# An antibody Fv against a Moorena calcium-binding protein

The antibody covered a long loop and neighbouring strands on a calcium-binding protein from an unclassified Moorena; the sequence used may represent just one domain. This surface mixed acidic side chains with threonines, serines and glycines. All structures and binding effects described here were computed, and none was measured.

Target sequence: MAVVLGVAGLDSIMGFIGGQDRISLEQDTFTALTGTSSGGLDSSEWAVVSDNSQVESSGALIVYNSNTGDLFYNQNGSAGGLGSGAQFATIDTSTSVDFSDFEIV

Starting Fv: VH: QVQLQQSGAEVKKPGESLKISCEASGYTSTSLWIGWVRQMPGKGLEWMGIIHVGDGVTRYSPPFQGQVTITADRSITTAYLEWSSLKASDTAMYYCARRLKYEEGRALDPWGQGTLVTVSS VL: DIQMTQSPDSLAVSLGERATINCESSQTLLHEYKQKNLLAWYQQKPGQPPKLLISWASTRASGVPDRFSGSGSGTSFTLTISSLQAEDVAVYYCQQSLKYPYTFGQGTRLEIK

This is the structural model for those sequences.
């Protein structure tokens, strides 16, 4: 399953299977992302946290709360707040999710 | 539909500052990327960098990092290319171009008409 | 950075004949997940800004004549003009847009023989 996230608002991604399904992040929306030379999300752009309070201080641009399934765009990195970013999705999954499940378009 | 209008030709001396502009008009989505391309006399195209007009995110090609500054004014959908101290080697034609979205291959279309910058003592 | 190398640097082709311009990248331009190549071709006629011809290695831009076609994959790409016209005298550039910095080939000058 491929899900393209590039519109305003909060998406609910149901039944996601890490390692099989893909989440596409539109660079026109997630303008701070550069990705890898293969078109994927770079591991340096990704972080997993256990509590939403950890999101703002992360250096990563895409932050995932593995306890809640929440995905955040942390546009300004480790600077306070999220800059122009926000929560943009919630993933419902029984699998792990990591940077290799994302691609940049 | 979308058009890019660049500021006029410039004749400058070494050491002077310069800021040239690229104004977008026509249909403009909520996301607009403007790239800058240098063409030195008789030479090919060199990608200098790109800016997202809406939020100011910029990326530079390494030779231009720290040599020029790319900025934007979202209120008038305009991108700028700026030198704090021009050198004779900055003599070139400078183009702006809109980067298309992924579905269109992130290609550059349209291009501005170009701004000729001549730097000589 | 992804380096782009064109060949030949220049060529002369008779009107009505086929012109072929090659472009090689220092690494693959394939978007691994979408299986399409982020390679564009531009035409720059004398005294004019560049004009987009081809995106996604093989997709003609709107208004570009059928005689222009792009092909190739991975690291090796070709622009073909099937029947050269007088107005095709230009310099042609390939460009990758897979990863910043986006880079151009050095250009290929096409003339009428």
């Amino acid at each position: 399953m491929a899900v393209v996230l590039g519109v305003a608002g909060l998406d609910s991604i149901m039944g996601f299977i890490g390692g099989q399904d893909r989440i596409s992040l539109e660079q026109d929306t997630f303008t701070a992302l550069t990705g890898t030379s293969s078109g994927g999300l770079d591991s340096s752009e990704w972080a997993v946290v256990s509590d939403n309070s950890q999101v703002e201080s992360s250096g990563a641009l895409i932050v995932y709360n593995s306890n809640t399934g929440d995905l955040f765009y942390n546009q300004n990195g480790s600077a306070g707040g999220l800059g122009s970013g926000a929560q943009f999705a919630t993933i419902d999954t029984s699998t792990s999710v990591d940077f290799s499940d994302f691609e940049i378009v | 539909q979308v058009q890019l209008q660049q500021s006029g030709a410039e004749v400058k001396k070494p050491g002077e500052s310069l800021k040239i502009s690229c104004e977008a008009s026509g249909y403009t989505s909520t996301s607009l990327w403007i790239g800058w391309v240098r063409q030195m006399p008789g030479k090919g195209l060199e990608w200098m960098g790109i800016i997202h007009v809406g939020d100011g995110v910029t990326r530079y090609s390494p030779p231009f990092q720290g040599q020029v500054t790319i900025t934007a004014d979202r209120s008038i959908t305009t991108a700028y290319l700026e030198w704090s101290s021009l050198k004779a080697s900055d003599t070139a034609m400078y183009y702006c171009a809109r980067r298309l979205k992924y579905e269109e291959g992130r290609a550059l279309d349209p291009w501005g008409q170009g701004t000729l910058v001549t730097v000589s003592s | 950075d992804i380096q782009m190398t064109q060949s030949p640097d220049s060529l002369a082709v008779s009107l009505g004949e086929r012109a072929t311009i090659n472009c090689e990248s220092s690494q693959t331009l394939l978007h691994e997940y979408k299986q399409k190549n982020l390679l564009a071709w531009y035409q720059q006629k004398p005294g004019q800004p560049p004009k987009l011809l081809i995106s996604w290695a093989s997709t003609r831009a709107s208004g570009v004549p059928d005689r222009f076609s792009g092909s190739g994959s991975g690291t090796s790409f070709t622009l073909t003009i099937s029947s050269l016209q007088a107005e095709d005298v230009a310099v042609y550039y390939c460009q990758q847009s897979l990863k910043y910095p986006y880079t151009f080939g050095q250009g290929t000058r096409l003339e009428i023989k």

Numbering runs sequentially along each chain. Antibody residues are labelled heavy or light, and all others belong to the target. Each mutant was built on and compared with the template, the best design up to that point.

## 1. Heavy His52→Lys, heavy Arg99→Asn, light Leu98→Lys

Heavy His52 rested on Thr31 and light Leu98 on Ser37, while heavy Arg99 hydrogen-bonded to Gln27 and formed a salt bridge with Asp28. The mutant ranked far lower and was dropped. No reliable binding mode emerged. Short, neutral asparagine could not replace the salt bridge, a plausible but unisolated cause.

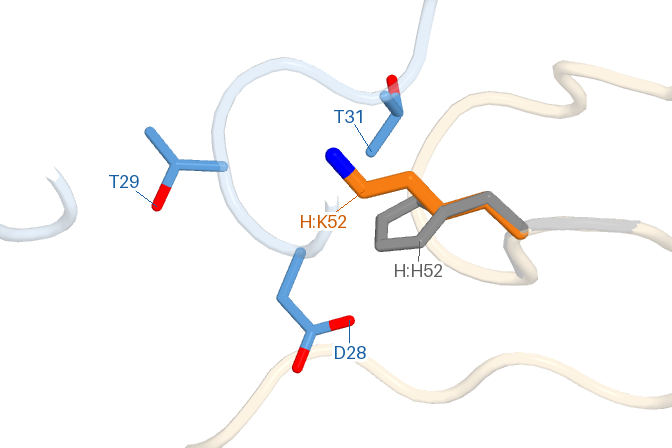
Heavy His52→Lys overlaid on the template pose near Asp28, Thr29 and Thr31, with the old side chain gray, the new one orange and target residues blue. In every panel, a dashed line is a polar contact in that particular model; some don't hold up in repeat predictions, and the text doesn't count them.

## 2. Heavy Ser31→Gly, heavy Lys101→Glu

Heavy Ser31 lay against Asp28 and hydrogen-bonded to its backbone; heavy Lys101 grazed the same residue. Predicted affinity fell sharply, and the template stood. The complex could not be placed with confidence. Removing a hydroxyl and bringing negative charge near an aspartate may both have hurt.

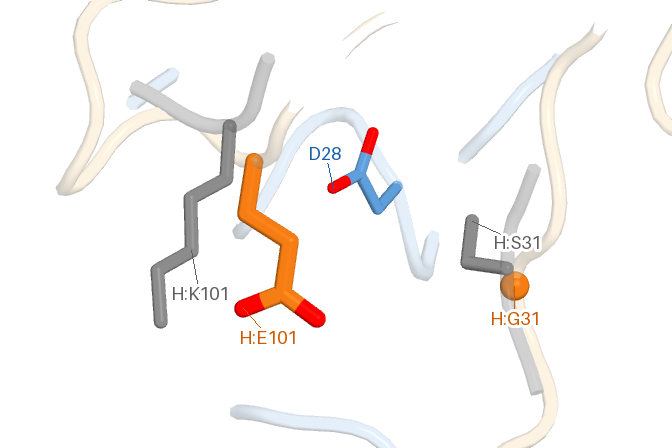
Heavy Ser31→Gly and heavy Lys101→Glu beside Asp28.

## 3. Heavy Arg59→Ile, light Leu98→Thr, light Lys99→His

Heavy Arg59 hydrogen-bonded to the Ala32 backbone and touched Thr34. Light Leu98 contacted Ser37, and light Lys99 lay along Thr36 and Ser37, bonding to the Gly35 backbone. The modelled interface improved, and this mutant became the template.

Light His99 kept the packing on Thr36 and Ser37, whereas heavy Ile59 only brushed Thr34 and light Thr98 only brushed Ser37. With two hydrogen bonds gone, the contacts did not explain the gain. Shorter, uncharged side chains perhaps suited this neutral stretch.

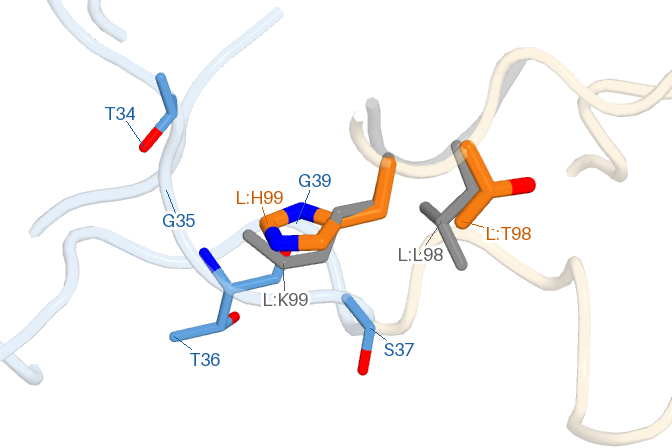
Light Lys99→His and light Leu98→Thr beside the loop from Thr34 to Ser37 and Gly39.

## 4. Heavy Tyr102→Trp, light Glu32→Tyr

Heavy Tyr102 leaned on Val105, and light Glu32 lay against Ser38, joined to it by a hydrogen bond between backbones. The result was a predicted gain, and both substitutions were carried forward.

The new residues preserved those contacts, and heavy Arg106 acquired a hydrogen bond to the Val105 backbone. The larger indole may have covered the valine better, and losing a glutamate may have helped against an acidic target. Neither substitution was tested alone.

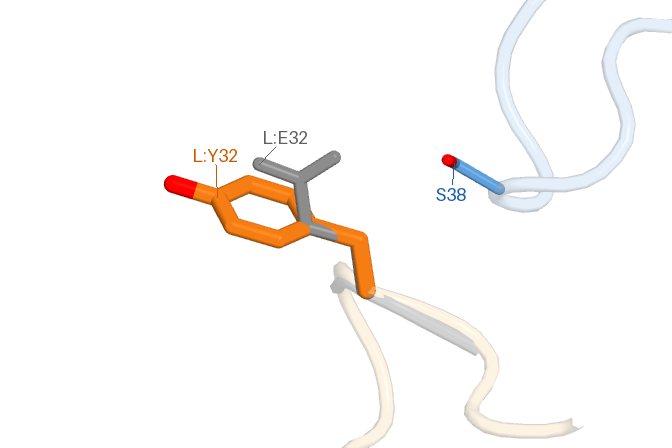
Light Glu32→Tyr next to Ser38.

## 5. Heavy Ser31→Arg, light Leu30→Asn, light Lys34→Ala

Heavy Ser31 bonded to the Asp28 backbone, light Leu30 skimmed Ser37 and Ser38, and light Lys34 paired with Glu103 while touching Val105. The mutant ranked lower and was set aside.

Heavy Arg31 found no stable partner despite the nearby aspartate. Light Asn30 remained peripheral, and light Ala34 scarcely reached Glu103. The missing hydrogen bond and salt bridge probably accounted for the decline.

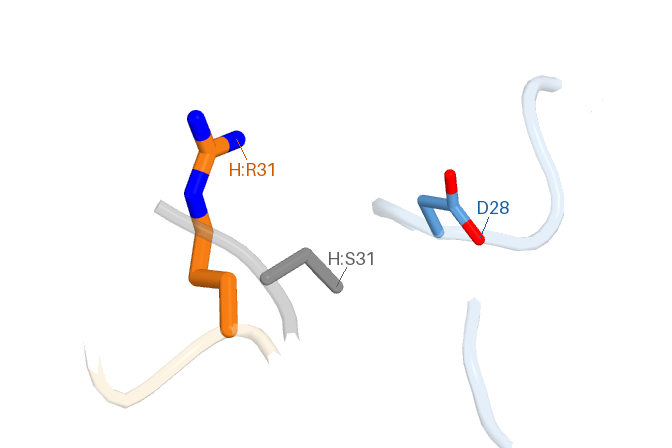
Heavy Ser31→Arg near Asp28.

## 6. Heavy Arg99→Leu, light Thr98→Phe, light Tyr100→Lys

Heavy Arg99 held Gln27 and Asp28, light Thr98 brushed Ser37, and light Tyr100 covered Thr34. By the model, the mutant was much less likely to bind, so the template stayed. Its position on the target was uncertain. Leucine offered neither charge nor hydrogen-bond donors, although the light-chain changes may also have contributed.

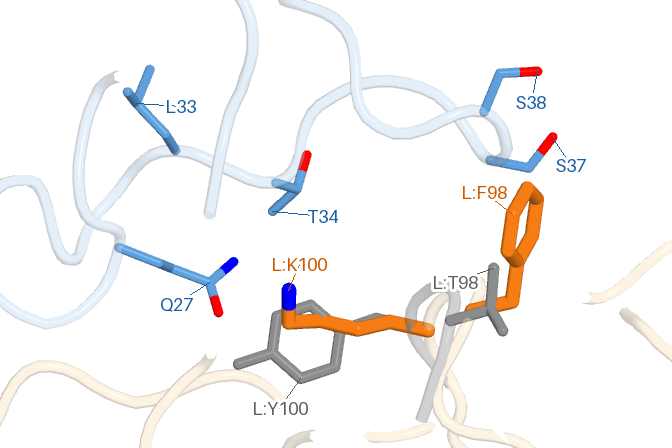
Light Tyr100→Lys and light Thr98→Phe overlaid on the template pose near Gln27, Thr34 and Ser37.

## 7. Heavy Arg99→Leu, heavy Arg106→Trp, light Tyr32→Val

Heavy Arg99 engaged Gln27 and Asp28, while heavy Arg106 and light Tyr32 bonded to the backbones of Val105 and Ser38, respectively. A large predicted loss ruled the mutant out. It had no dependable pose. Every replacement of heavy Arg99 had coincided with this result, suggesting that it anchored the interface.

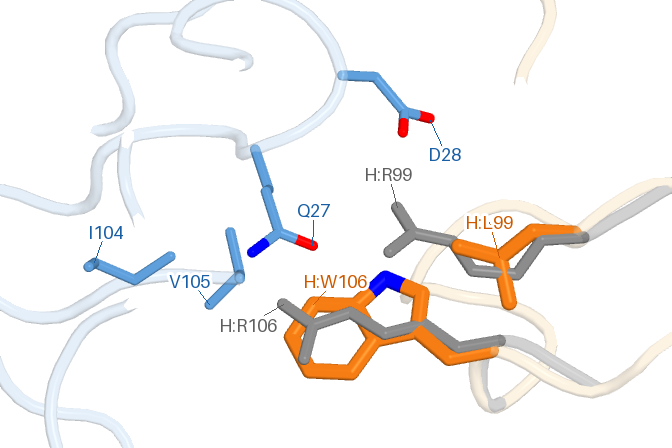
Heavy Arg106→Trp and heavy Arg99→Leu overlaid on the template pose near Gln27, Asp28, Ile104 and Val105.

## 8. Heavy Arg106→Ser, light Tyr33→Lys

Heavy Arg106 reached the Val105 backbone, and light Tyr33 spread across Arg22, Gly39, Gly40 and Glu103. The modelled interface deteriorated severely, leaving the template in place. No convincing complex formed. Serine was probably too short for the bond, and lysine lacked a flat face to lay over the glycines.

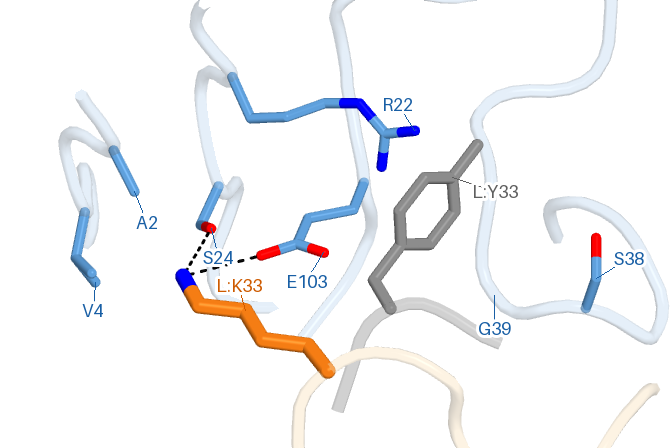
Light Tyr33→Lys near Arg22, Ser38, Gly39 and Glu103.

## 9. Heavy Arg106→Ser, light Tyr33→Phe

The same heavy-chain substitution at the Val105 contact was paired with removal of just the hydroxyl from light Tyr33, which lay over Arg22, Gly39, Gly40 and Glu103. Predicted affinity fell steeply, and the mutant was discarded. Its pose was unresolved. Keeping the ring was thus insufficient, pointing to the shared loss of arginine, the hydroxyl, or both.

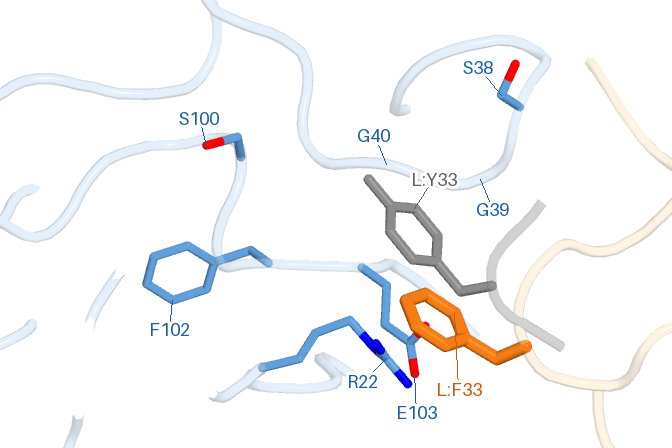
Light Tyr33→Phe overlaid on the template pose near Arg22, Gly39, Gly40 and Glu103.

## 10. Light Leu30→Ile, light Tyr102→Arg

Both positions were marginal, with light Leu30 skimming Ser37 and Ser38 and light Tyr102 grazing Gln27. The mutant ranked far lower and was not kept.

The new side chains made the same faint contacts, but heavy Arg106 lost its bond to Val105. Light position 102 typically lies near the heavy chain, so arginine there may have disturbed the binding loops indirectly.

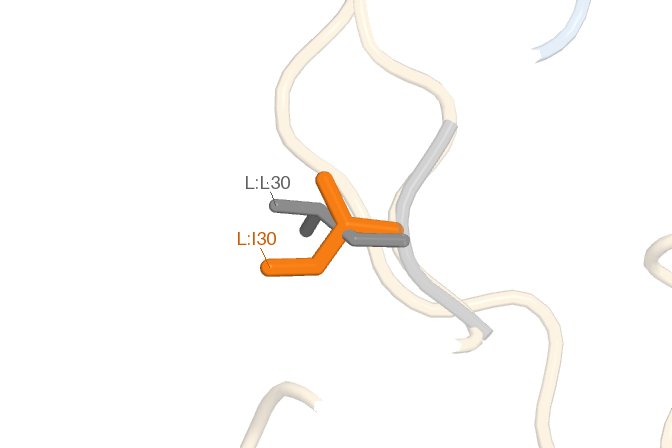
Light Leu30→Ile, with no target residue close enough to be drawn.

## 11. Heavy Ser31→Lys, light His31→Asn, light His99→Lys

Heavy Ser31 contacted Asp28, and light His99 rested on Thr36 and Ser37. Light His31 hydrogen-bonded to the backbones of Gly39 and Ile104 and packed against Gly39 and Glu103. The predicted loss was large, and the template was retained.

The model settled on no clear pose. The starting design had accommodated light Lys99, so suspicion fell mainly on the other two changes. Asparagine may have been unable to reproduce the histidine's bridge between loop and strand.

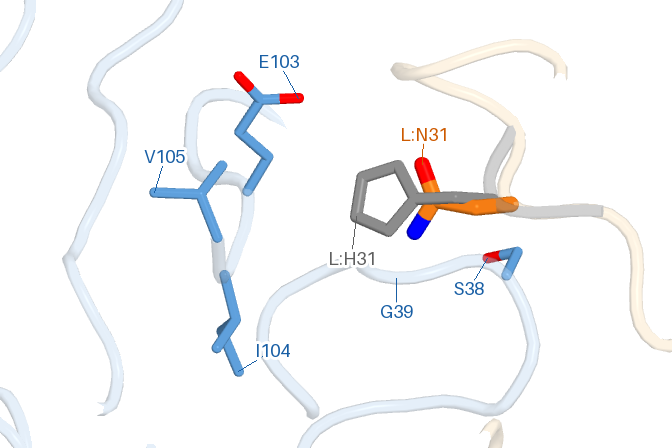
Light His31→Asn near Gly39, Glu103 and Ile104.

## 12. Light His31→Gln, light Lys34→Trp, light Tyr100→Asp

Light His31 linked Gly39 and Ile104, light Lys34 paired with Glu103, and light Tyr100 covered Thr34. Binding became far less likely, by the model, and the mutant was abandoned. Its placement was unreliable. Glutamine could donate hydrogen bonds but lacked a rigid ring, and losing the lysine while adding aspartate probably worsened the charge match.

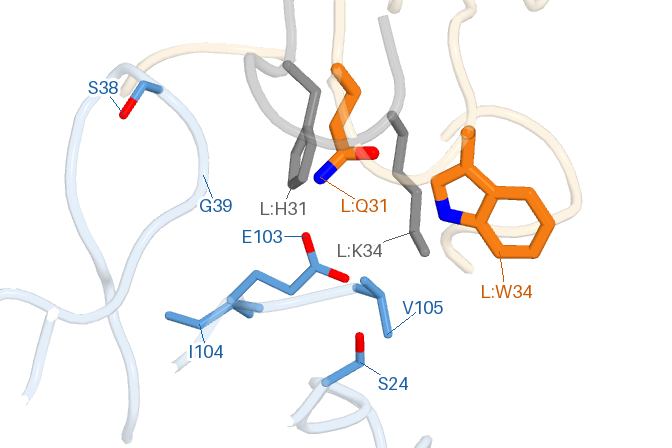
Light His31→Gln and light Lys34→Trp near Gly39, Glu103, Ile104 and Val105.

## 13. Heavy Arg106→Gln, light Leu30→Ile, light Thr98→Tyr

Heavy Arg106 bonded to Val105, while light Leu30 and light Thr98 both brushed Ser37, the former also Ser38. The modelled interface deteriorated markedly, so nothing was carried forward. No trustworthy pose remained. Glutamine may have lacked arginine's reach, and an aromatic ring at light 98 may have crowded the loop.

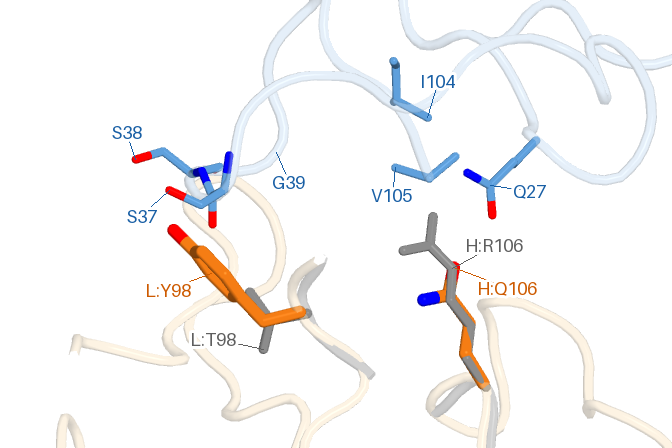
Heavy Arg106→Gln and light Thr98→Tyr overlaid on the template pose near Gln27, Ser37 and Val105.

## 14. Light Lys34→Tyr, light His99→Gln

Light Lys34 contacted Glu103 and Val105, and light His99 lay on Thr36 and Ser37. Predicted affinity dropped heavily, and the template held. The binding mode was ill-defined. Like alanine and tryptophan, tyrosine could form no salt bridge with Glu103, a likely cost that could not be separated from the histidine's removal.

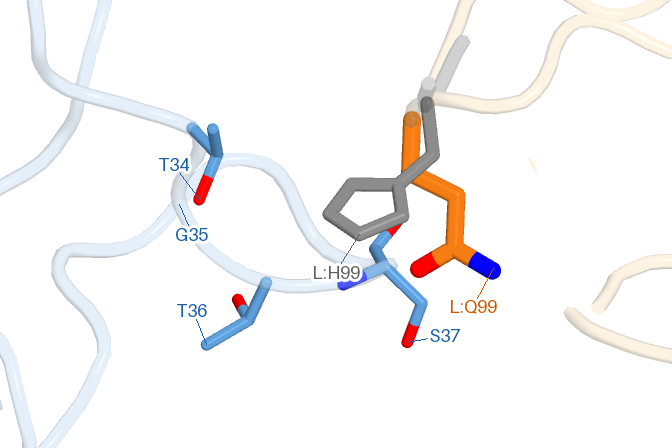
Light His99→Gln beside Thr34, Gly35, Thr36 and Ser37.

## 15. Heavy Ser31→Lys, light His99→Gln, light Tyr100→Thr

The original residues touched successive parts of the long loop: heavy Ser31 at Asp28, light Tyr100 at Thr34, and light His99 at Thr36 and Ser37. This mutant ranked far below the template, which was kept. It could not be docked convincingly. Removing two rings and the serine's hydrogen bond plausibly loosened the hold along the loop.

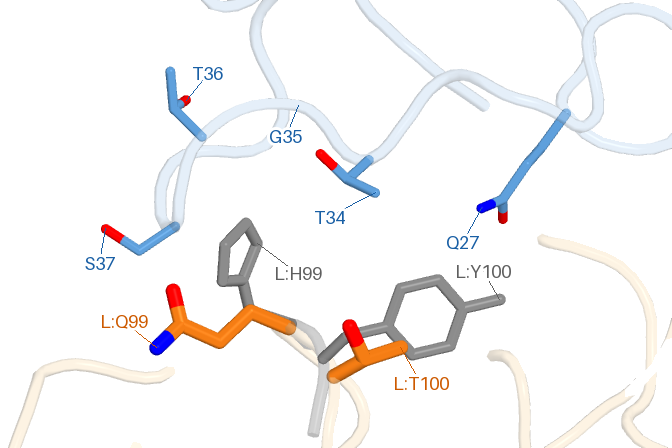
Light His99→Gln and light Tyr100→Thr near Gln27 and the stretch from Thr34 to Ser37.

## 16. Light Tyr32→Phe, light Tyr33→Phe, light Tyr102→Ile

Light Tyr32 lay on Ser38, light Tyr33 spanned Arg22, Gly39, Gly40 and Glu103, and light Tyr102 grazed Gln27. The outcome was a large predicted loss, and the template was unchanged.

No pose was credible. None of the three hydroxyls had shown a hydrogen bond to the target, so the contacts left the result unexplained. Light Tyr33→Phe had now accompanied a large loss even with heavy Arg106 present, but lost structural support at light 102 was another possibility.

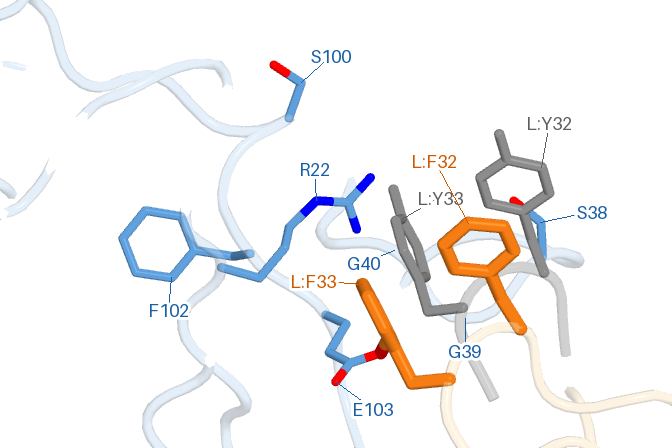
Light Tyr33→Phe and light Tyr32→Phe near Arg22, Ser38, Gly39, Gly40 and Glu103.

## The resulting design and the target's preferences

Mutant 4 was best overall, ranking far above the start with a confidently modelled interface. It carried heavy Arg59→Ile and Tyr102→Trp, with light Glu32→Tyr, Leu98→Thr and Lys99→His.

Final Fv: VH: QVQLQQSGAEVKKPGESLKISCEASGYTSTSLWIGWVRQMPGKGLEWMGIIHVGDGVTIYSPPFQGQVTITADRSITTAYLEWSSLKASDTAMYYCARRLKWEEGRALDPWGQGTLVTVSS VL: DIQMTQSPDSLAVSLGERATINCESSQTLLHYYKQKNLLAWYQQKPGQPPKLLISWASTRASGVPDRFSGSGSGTSFTLTISSLQAEDVAVYYCQQSTHYPYTFGQGTRLEIK

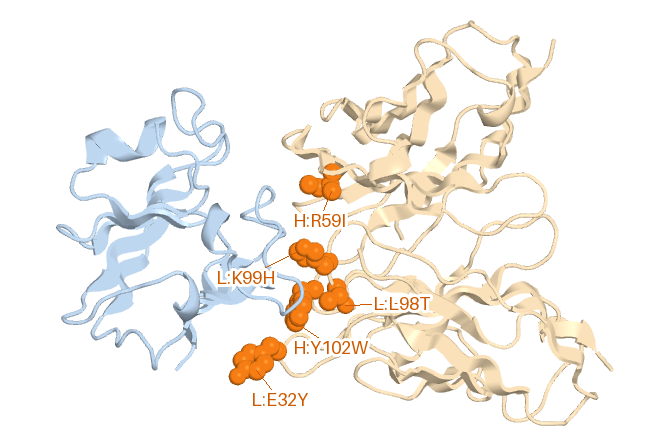
The final complex, with the target pale blue, the antibody pale orange and side chains that differ from the start as orange spheres.

The predictions favored positive charges at specific sites: heavy Arg99 at Gln27 and Asp28, light Lys34 at Glu103, and heavy Arg106 at the Val105 backbone. They favored small, polar heavy Ser31 beside Asp28, and light His31 bridging Gly39 and Ile104. Rings covered much of the rest, with light Tyr33 over the glycines, light Tyr32 on Ser38, light His99 on Thr36 and Ser37, light Tyr100 on Thr34, and heavy Trp102 on Val105. Heavy Trp33, heavy Asp55 and light Gln27 added hydrogen bonds to Asp28, Thr31 and Ser37, respectively, but were never varied.

The predictions disfavored removing those charges or rings, placing long basic residues at heavy 31, adding acid near Asp28, putting aromatics at light 98, and replacing light Tyr102 despite its slight contact. Because every mutant combined substitutions, each of these preferences remained an inference.